How does an antibody grip a surface where acidic side chains crowd around greasy ones? The site on this YdhG-like domain-containing protein from Algoriphagus is built from helices that mix glutamates with phenylalanines and isoleucines. Covering nonpolar groups is generally favorable, but a carboxylate stripped of water needs a new partner. Every structure here, like every gain, loss or lack of change, is a computational estimate rather than a measurement.

Target sequence: MNPKPNSIEEYFSWFSPEIREKLQSIRDTLKKAVPEATEVISYHMPAIKTSEVLVYYAAQKNHIGYYPTNEPIIEFKKELAGYVTSKGVIQIPYDQELPLKLISDIAIFRREQALIKLENKKKKS

Starting antibody Fv: VH: EVQLVQSGAEVKKPGASVKVSCKASGYTFTIYQMHWVRQAPGQGLEWIGGIQPKYGVTFYRRKFQGRVTMTADTSTSTVYMELSSLRSEDTAVYYCARRVYRLRHGFAYWGQGTLVTVSS VL: DVQVTQSPSSLSASVGDRVTITCRSSQSVNPNTGLNVLSWYLHKPGKAPQLLIYETSNRASGVPDRFSGSGSGTDFTLTISSLQPEDFATYYCQQSSLLSSTFGQGTKVEIK

Here is the predicted structure of the unmutated complex.
Amino acid sequence: MNPKPNSIEEYFSWFSPEIREKLQSIRDTLKKAVPEATEVISYHMPAIKTSEVLVYYAAQKNHIGYYPTNEPIIEFKKELAGYVTSKGVIQIPYDQELPLKLISDIAIFRREQALIKLENKKKKS
Amino acid sequence: EVQLVQSGAEVKKPGASVKVSCKASGYTFTIYQMHWVRQAPGQGLEWIGGIQPKYGVTFYRRKFQGRVTMTADTSTSTVYMELSSLRSEDTAVYYCARRVYRLRHGFAYWGQGTLVTVSS
Amino acid sequence: DVQVTQSPSSLSASVGDRVTITCRSSQSVNPNTGLNVLSWYLHKPGKAPQLLIYETSNRASGVPDRFSGSGSGTDFTLTISSLQPEDFATYYCQQSSLLSSTFGQGTKVEIK
């Protein structure tokens, strides 16, 4: 298990230029998709957060791991048919083009979930 | 094919409540928000609010807070909108409407409308 | 609540005319935030509204290419490049966020 980085830039510096370029593409896509989110390190990997952490991403040995929780994986099952998935995990092999639109859409779905949960809490008080 | 079928016209007195139903078919009911929009005679379209059926989470225009209740029955794929303390100004055609896509705004699918008449 | 204002309130036009309707939102519809978007509808008496344009410029399925949308920030435009007989109707813009929505007051397009 990798140590906890002090920043996203430090995390990226641990990987080859090819992998770093893919990580940067994901980072840029997430910033555009959810511009109000803050970037954090959580569970030793990059993530974006609003009222809660929305998605995580990491470089693994043979793939990029994208971790949006389980609900988006169920919701986007058709779009994810070409990827290996498990509970809360989407594997994007290094030899495939990054599905940036799907990465974006999943993050936007998570933002909507977080806002709905927050709004529901206000009504209960 | 996506279809939204609403309950029939209602005539109510001031102070009463009305509950309008919207039965959905042709898509996965739980993954799309359902919205309600009305048009009073001689007036424009007015958004009332919406519901996410999977979680039962509602969001209402401030003007209707406290008078409107939306609910969803996932077993029958039906959304209900109840409007209480009716006034003559609530006379309108009420529509249910669904977003064009799950993550894209814009209402592509509409019910046929339900006329609610509030008169003494 | 977000205020949404259309201009003009009504207009008279002939078949074949180019028609432009504008919509102004009190809150910025900022593509960089992705939180606020604008849609356009056509509405005829006795019928449900018809979605023409969603998210500023995307034509809904089955909508003719004479309809186009544009704009950013607070100012948005619906253009009908060559008005047809079936296009005489009332047009609405709609600002939407994830948890709220507001329609403009409408623009009635009448035959001259």

H: and L: mark the antibody's heavy and light chains, and unprefixed residues belong to the target. Numbering runs sequentially along each chain. Each trial mutates the best design so far, called the reference, and is compared with it.

Problem 1: What does H:R102P/L:L35K/L:L98P do to the starting design?

Solution: It is predicted to diminish binding and is dropped. In the reference, H:Arg102 in CDR-H3 forms a salt bridge with Glu75, hydrogen-bonds to its backbone and leans on Phe76. L:Leu35 rests against Arg111, and L:Leu98 against Glu112 and Leu115. The variant has no reliable pose, but proline cannot supply arginine's polar bonds, and lysine may be repelled by Arg111.

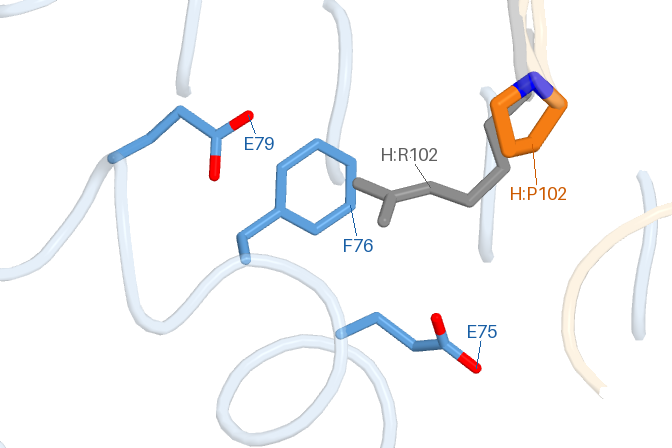
H:R102P is overlaid near Glu75, Phe76 and Glu79, with the old side chain gray, the new one orange and target residues blue. Only one of the repeated predictions is pictured each time, with dashes for its possible hydrogen bonds; the text follows the consensus of the predictions, so the two can differ.

Problem 2: How does H:R102S/L:T33S/L:L98P fare?

Solution: This set is also predicted to be deleterious, so the reference stands. It replaces H:Arg102 and L:Leu98 again, along with L:Thr33, which touches Pro35 and bonds through its backbone to Arg111. No dependable pose emerges, leaving the loss of arginine's charge as just one plausible cause.

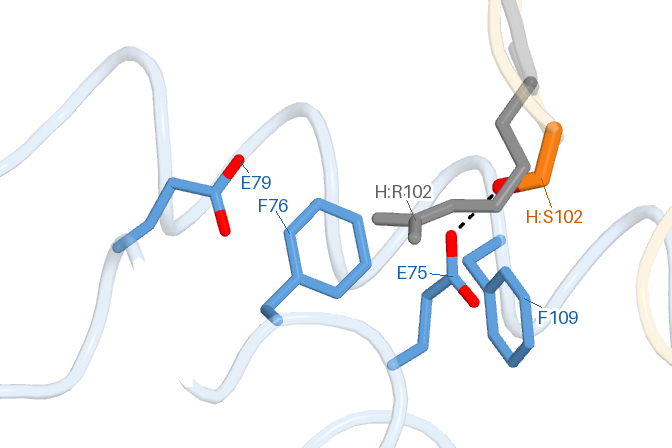
H:R102S is shown with Glu75, Phe76, Glu79 and Phe109.

Problem 3: What follows from H:G56Q/H:Y101W/L:L99M?

Solution: The trio is predicted to boost binding greatly and becomes the reference. H:Tyr101 has no steady target contact, whereas H:Trp101 lies against Phe76, Asp105, Ile108, Phe109 and Glu112 and hydrogen-bonds to Glu112. An indole suits such a mixed patch, offering a broad nonpolar face and an NH donor.

H:Gln56 makes no lasting contact, and L:Met99 meets Glu119 as the leucine does. The pose shifts, adding a bond from H:Tyr32 to Glu75 while H:Leu103 leaves Asp105 and Phe109. Tryptophan offers the most visible explanation, but the trial does not isolate it.

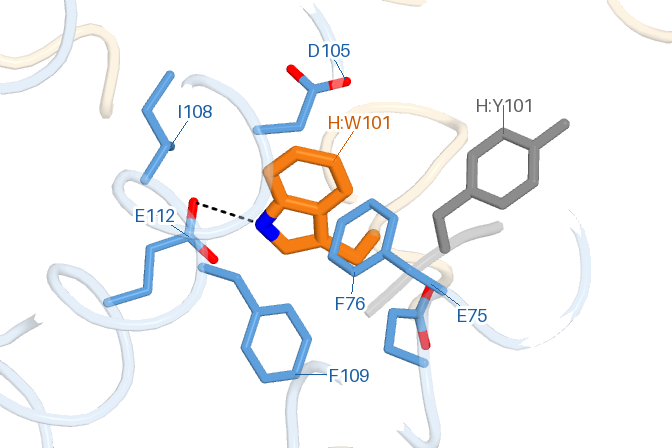
H:Y101W appears among Phe76, Asp105, Ile108, Phe109 and Glu112.

Problem 4: What is the effect of H:Y32N/H:K54N/L:N32Y?

Solution: It is predicted to be beneficial, and all three mutations carry forward. In CDR-H2, H:Asn54 replaces lysine's salt bridge to Glu71 with a hydrogen bond, while neighboring H:Tyr55 gains bonds to Glu71 and Gln113. L:Tyr32 reaches Pro35, a new contact for that position. H:Asn32, however, gives up tyrosine's bond to Glu75 and only grazes it, so the net gain could conceal a cost.

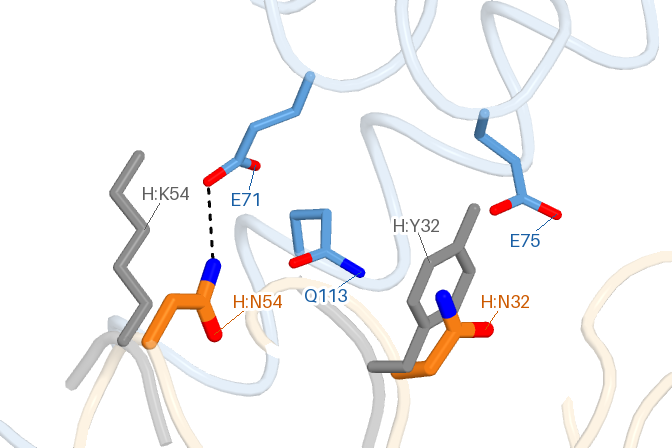
H:K54N and H:Y32N are drawn with Glu71, Glu75 and Gln113.

Problem 5: What does H:T58A do alone?

Solution: The mutation is predicted to be neutral and is not kept. Both threonine and alanine bond to Lys123 through the backbone of this CDR-H2 position, which probably explains why trimming the side chain matters so little.

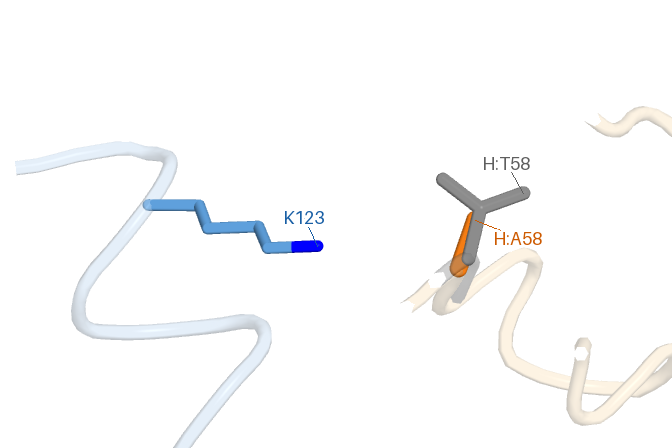
H:T58A is shown beside Lys123.

Problem 6: What happens with the reversion H:N32Y?

Solution: Restoring tyrosine is predicted to boost binding, giving a new reference. Where asparagine only brushes Glu75, the longer aromatic side chain rests on it and donates a hydrogen bond. The design improves even though H:Gln52 and H:Tyr55 lose touch with Ile116. This single mutation suggests that trial 4 owes its gain to one or both of its other changes.

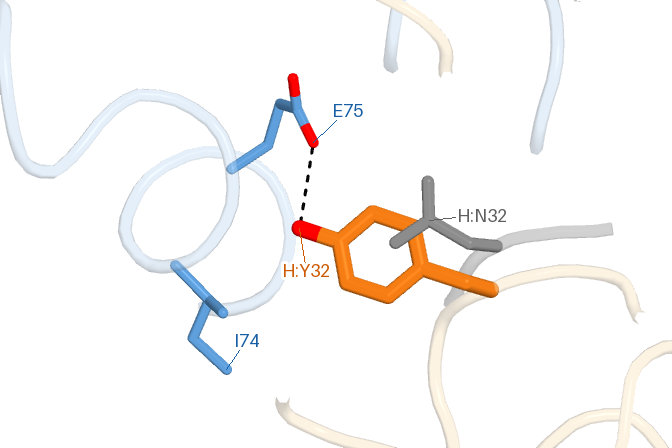
H:N32Y is seen with Ile74 and Glu75.

Problem 7: Where does H:R102F/L:G34E/L:L98R lead?

Solution: It is predicted to be strongly deleterious and is discarded. The variant cannot be placed with confidence, so any explanation is an inference. Phenylalanine cannot reproduce the salt bridges that H:Arg102 now makes with Glu75 and Glu79. L:L98R puts a charge where leucine covers Leu115 and Ile116, and L:G34E, at a position without steady contact, adds negative charge to a binder facing an acidic site.

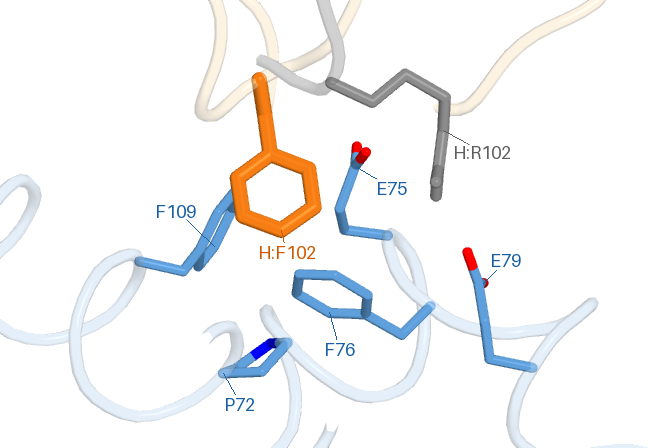
H:R102F is overlaid near Glu75, Phe76, Glu79 and Phe109.

Problem 8: How does the reference respond to H:W101Y/H:F107L/L:Y32N?

Solution: These mutations are predicted to diminish binding sharply, and none is retained. Neither H:Phe107 nor L:Tyr32 holds a steady target contact in the current reference, which points toward the loss of H:Trp101 from Phe76, Asp105, Phe109 and Glu112. With no trustworthy pose, though, an indirect effect of H:F107L on loop shape remains possible.

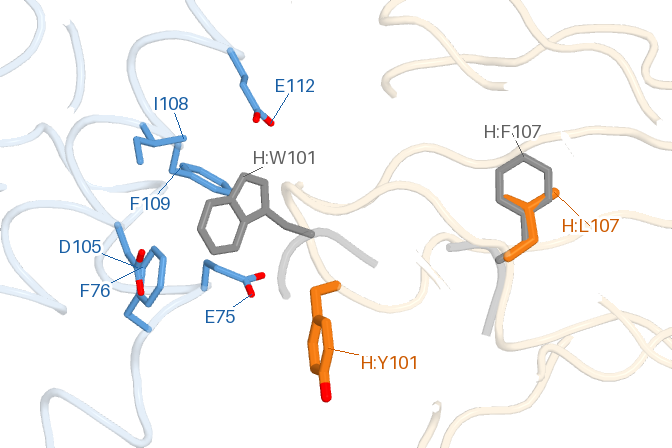
H:W101Y and H:F107L are overlaid in a view including Phe76, Phe109 and Glu112.

Problem 9: What about H:Q33Y/H:W101L/L:L35K?

Solution: The combination is predicted to be highly deleterious, leaving the reference unchanged. H:Gln33 and L:Leu35 only skim Ile116 and Glu112, respectively, so H:Trp101 has the most contact to lose. Leucine is hydrophobic but lacks the indole's breadth and its donor for Glu112. That may matter, although the variant gives no reliable structure to check.

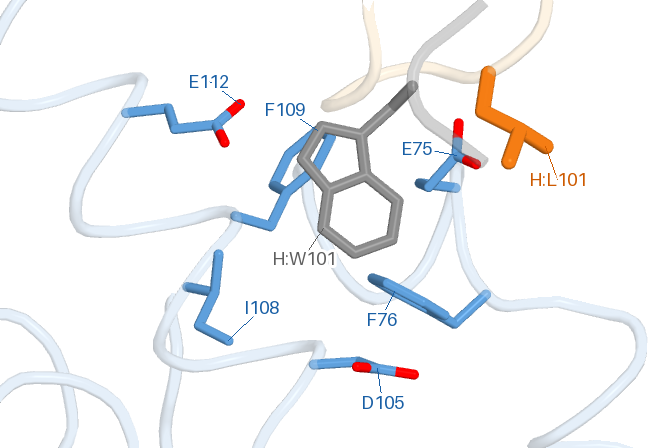
H:W101L is overlaid beside Phe76, Asp105, Phe109 and Glu112.

Problem 10: What comes of H:I31F/H:Y55W/H:W101Y?

Solution: Predicted binding falls steeply, and the variant is set aside. In the reference, H:Ile31 sits on Glu71 and Ile74, while H:Tyr55 bonds to Glu71 and Gln113 and lies along Lys117. Larger rings may crowd these spots, and H:Y55W removes a hydroxyl. The new pose is uncertain, and the simultaneous loss of H:Trp101 prevents assigning blame.

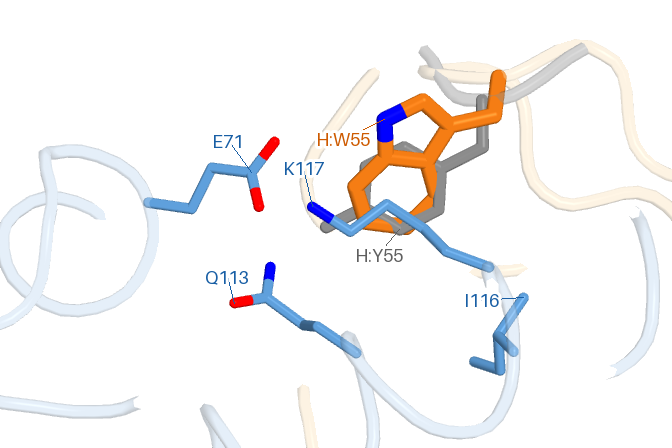
H:Y55W is overlaid near Glu71, Gln113, Ile116 and Lys117.

Problem 11: What does H:Y55D do by itself?

Solution: This one mutation is predicted to diminish binding severely, so tyrosine stays. No credible pose remains. Aspartate probably fails in several ways: it has no ring to lay against Gln113 and Lys117, cannot donate tyrosine's hydrogen bond, and brings a like charge toward Glu71.

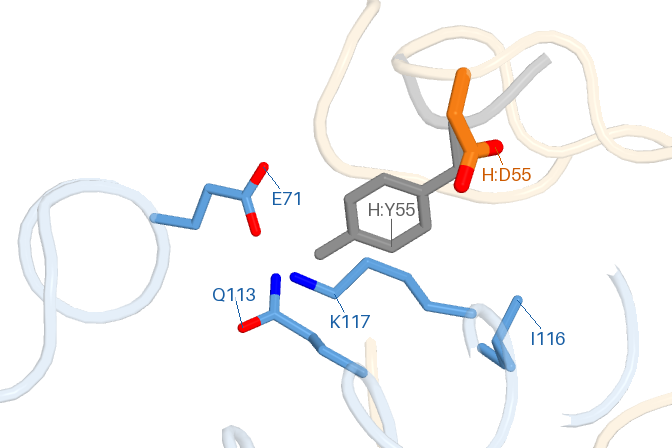
H:Y55D is overlaid with Glu71, Gln113, Ile116 and Lys117 around it.

Problem 12: How does H:I31P/H:W101Y/H:R102K compare?

Solution: It is predicted to be very deleterious and is not adopted. Lysine keeps the positive charge facing Glu75 and Glu79, but lacks arginine's flat array of donors. Proline may also distort CDR-H1, and the indole is gone again. With several changes and no settled pose, this trial cannot say whether lysine alone would serve.

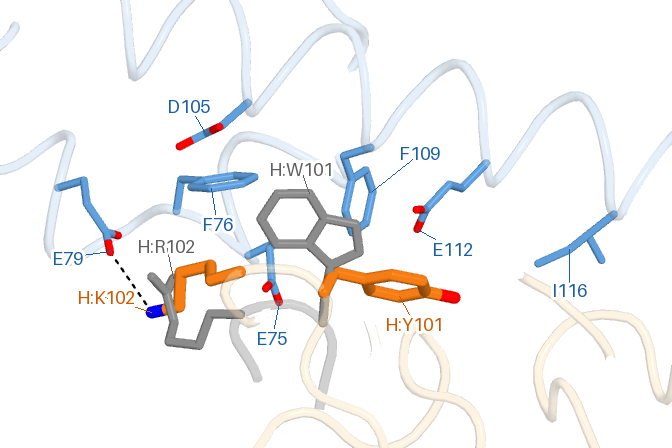
H:W101Y and H:R102K appear with Glu75, Phe76, Glu79, Phe109 and Glu112.

Problem 13: What results from H:W101Y/H:R102E/L:T33I?

Solution: A large loss of binding is predicted, and the reference holds. The variant's placement is unresolved, but glutamate at H:102 would be expected to turn attraction to Glu75 and Glu79 into repulsion. Any such penalty comes mixed with the removal of H:Trp101, while L:Thr33 has no stable contact to lose.

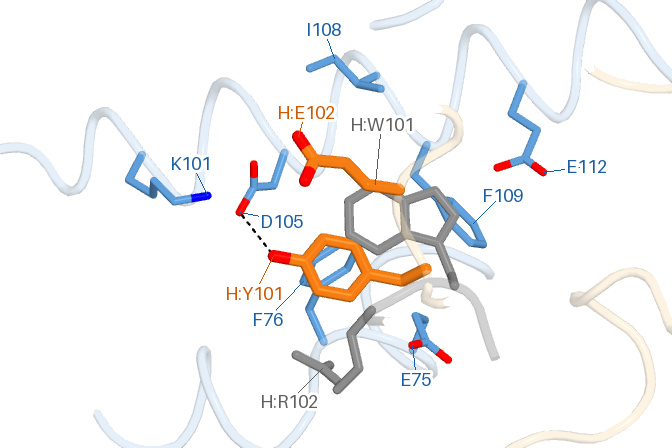
H:W101Y and H:R102E are drawn with Glu75, Phe76, Asp105, Phe109 and Glu112.

Problem 14: What changes with H:I31V/H:Q33F/L:T33I?

Solution: The set is predicted to be strongly deleterious and is rejected. H:Phe33 presses against Glu112 and Ile116, where glutamine hardly reaches the target. H:Val31 meets Glu75 instead of Glu71 and Ile74, and L:Ile33 makes no steady contact. The pose shifts, giving H:Arg99 a salt bridge to Glu112 but breaking the bond from H:Tyr32 to Glu75 and the packing of H:Tyr55 on Gln113. The new contacts may come at the expense of better ones.

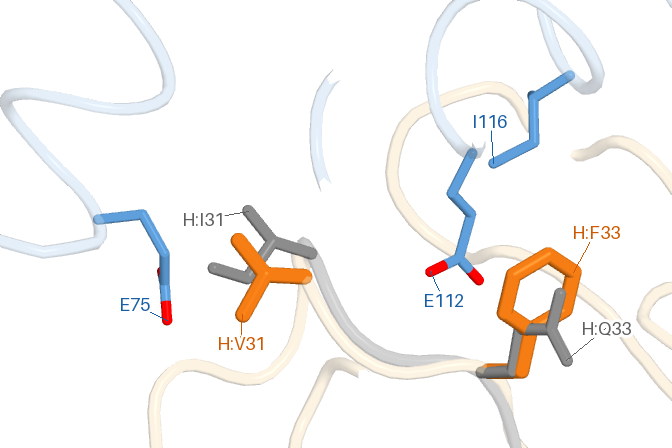
H:I31V and H:Q33F are shown with Glu75, Glu112 and Ile116.

Problem 15: What is the outcome of H:V57A/H:H105K/L:T33Q?

Solution: It is predicted to diminish binding greatly and is not carried forward. H:Ala57 keeps valine's contact with Asn120 but loses Ile116, and H:Lys105 lacks histidine's faint touch on Glu112. L:Gln33 gains a bond through its backbone to Arg111. Elsewhere, H:Gln52 and H:Tyr55 pick up Ile116, while H:Arg102 loses its bond to the Glu75 backbone. These modest exchanges do not readily explain so large a drop.

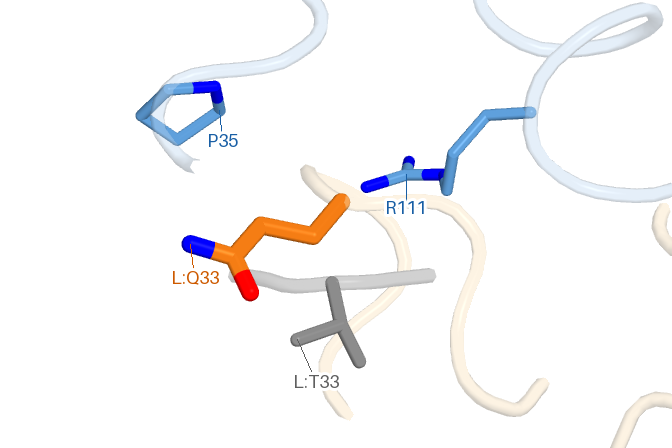
L:T33Q is seen beside Pro35 and Arg111.

The best design overall comes from trial 6 and carries H:K54N/H:G56Q/H:Y101W/L:N32Y/L:L99M. It is predicted to bind far better than the start, with a confidently modelled interface.

Final sequence: VH: EVQLVQSGAEVKKPGASVKVSCKASGYTFTIYQMHWVRQAPGQGLEWIGGIQPNYQVTFYRRKFQGRVTMTADTSTSTVYMELSSLRSEDTAVYYCARRVWRLRHGFAYWGQGTLVTVSS VL: DVQVTQSPSSLSASVGDRVTITCRSSQSVNPYTGLNVLSWYLHKPGKAPQLLIYETSNRASGVPDRFSGSGSGTDFTLTISSLQPEDFATYYCQQSSLMSSTFGQGTKVEIK

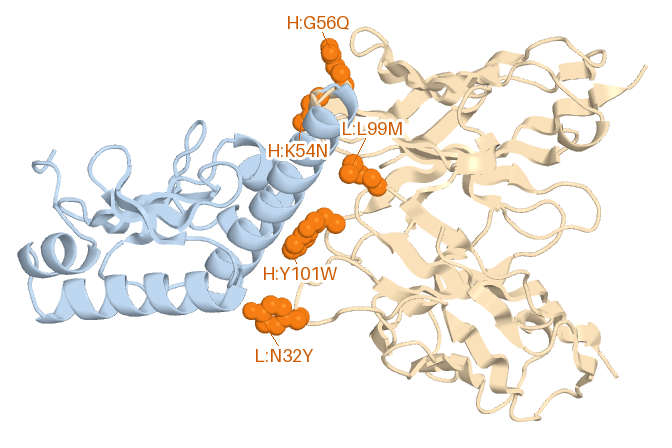
The final complex shows the target in pale blue and the binder in pale orange, with side chains that differ from the start as orange spheres.

For this target, the predictions favor aromatic side chains that also donate hydrogen bonds. Single mutations support H:Tyr32 at Glu75 and H:Tyr55 at Glu71 and Gln113. Combined mutations point, less directly, to H:Trp101 over Phe76 and Phe109 with a bond to Glu112, and to H:Arg102 pairing with Glu75 and Glu79. Nonpolar H:Ile31 covers Ile74, while H:Val57, L:Leu98 and L:Met99 gather around Ile116. Uncharged H:Asn54 can partner Glu71, and H:58 accepts threonine or alanine.

The same predictions argue against aspartate at H:55 and, more tentatively, against shrinking H:Trp101, replacing H:Arg102, putting a bulky ring at H:33, or introducing proline or arginine at L:98. They favor a binder that covers the greasy patches while giving the neighboring glutamates a donor or a positive charge.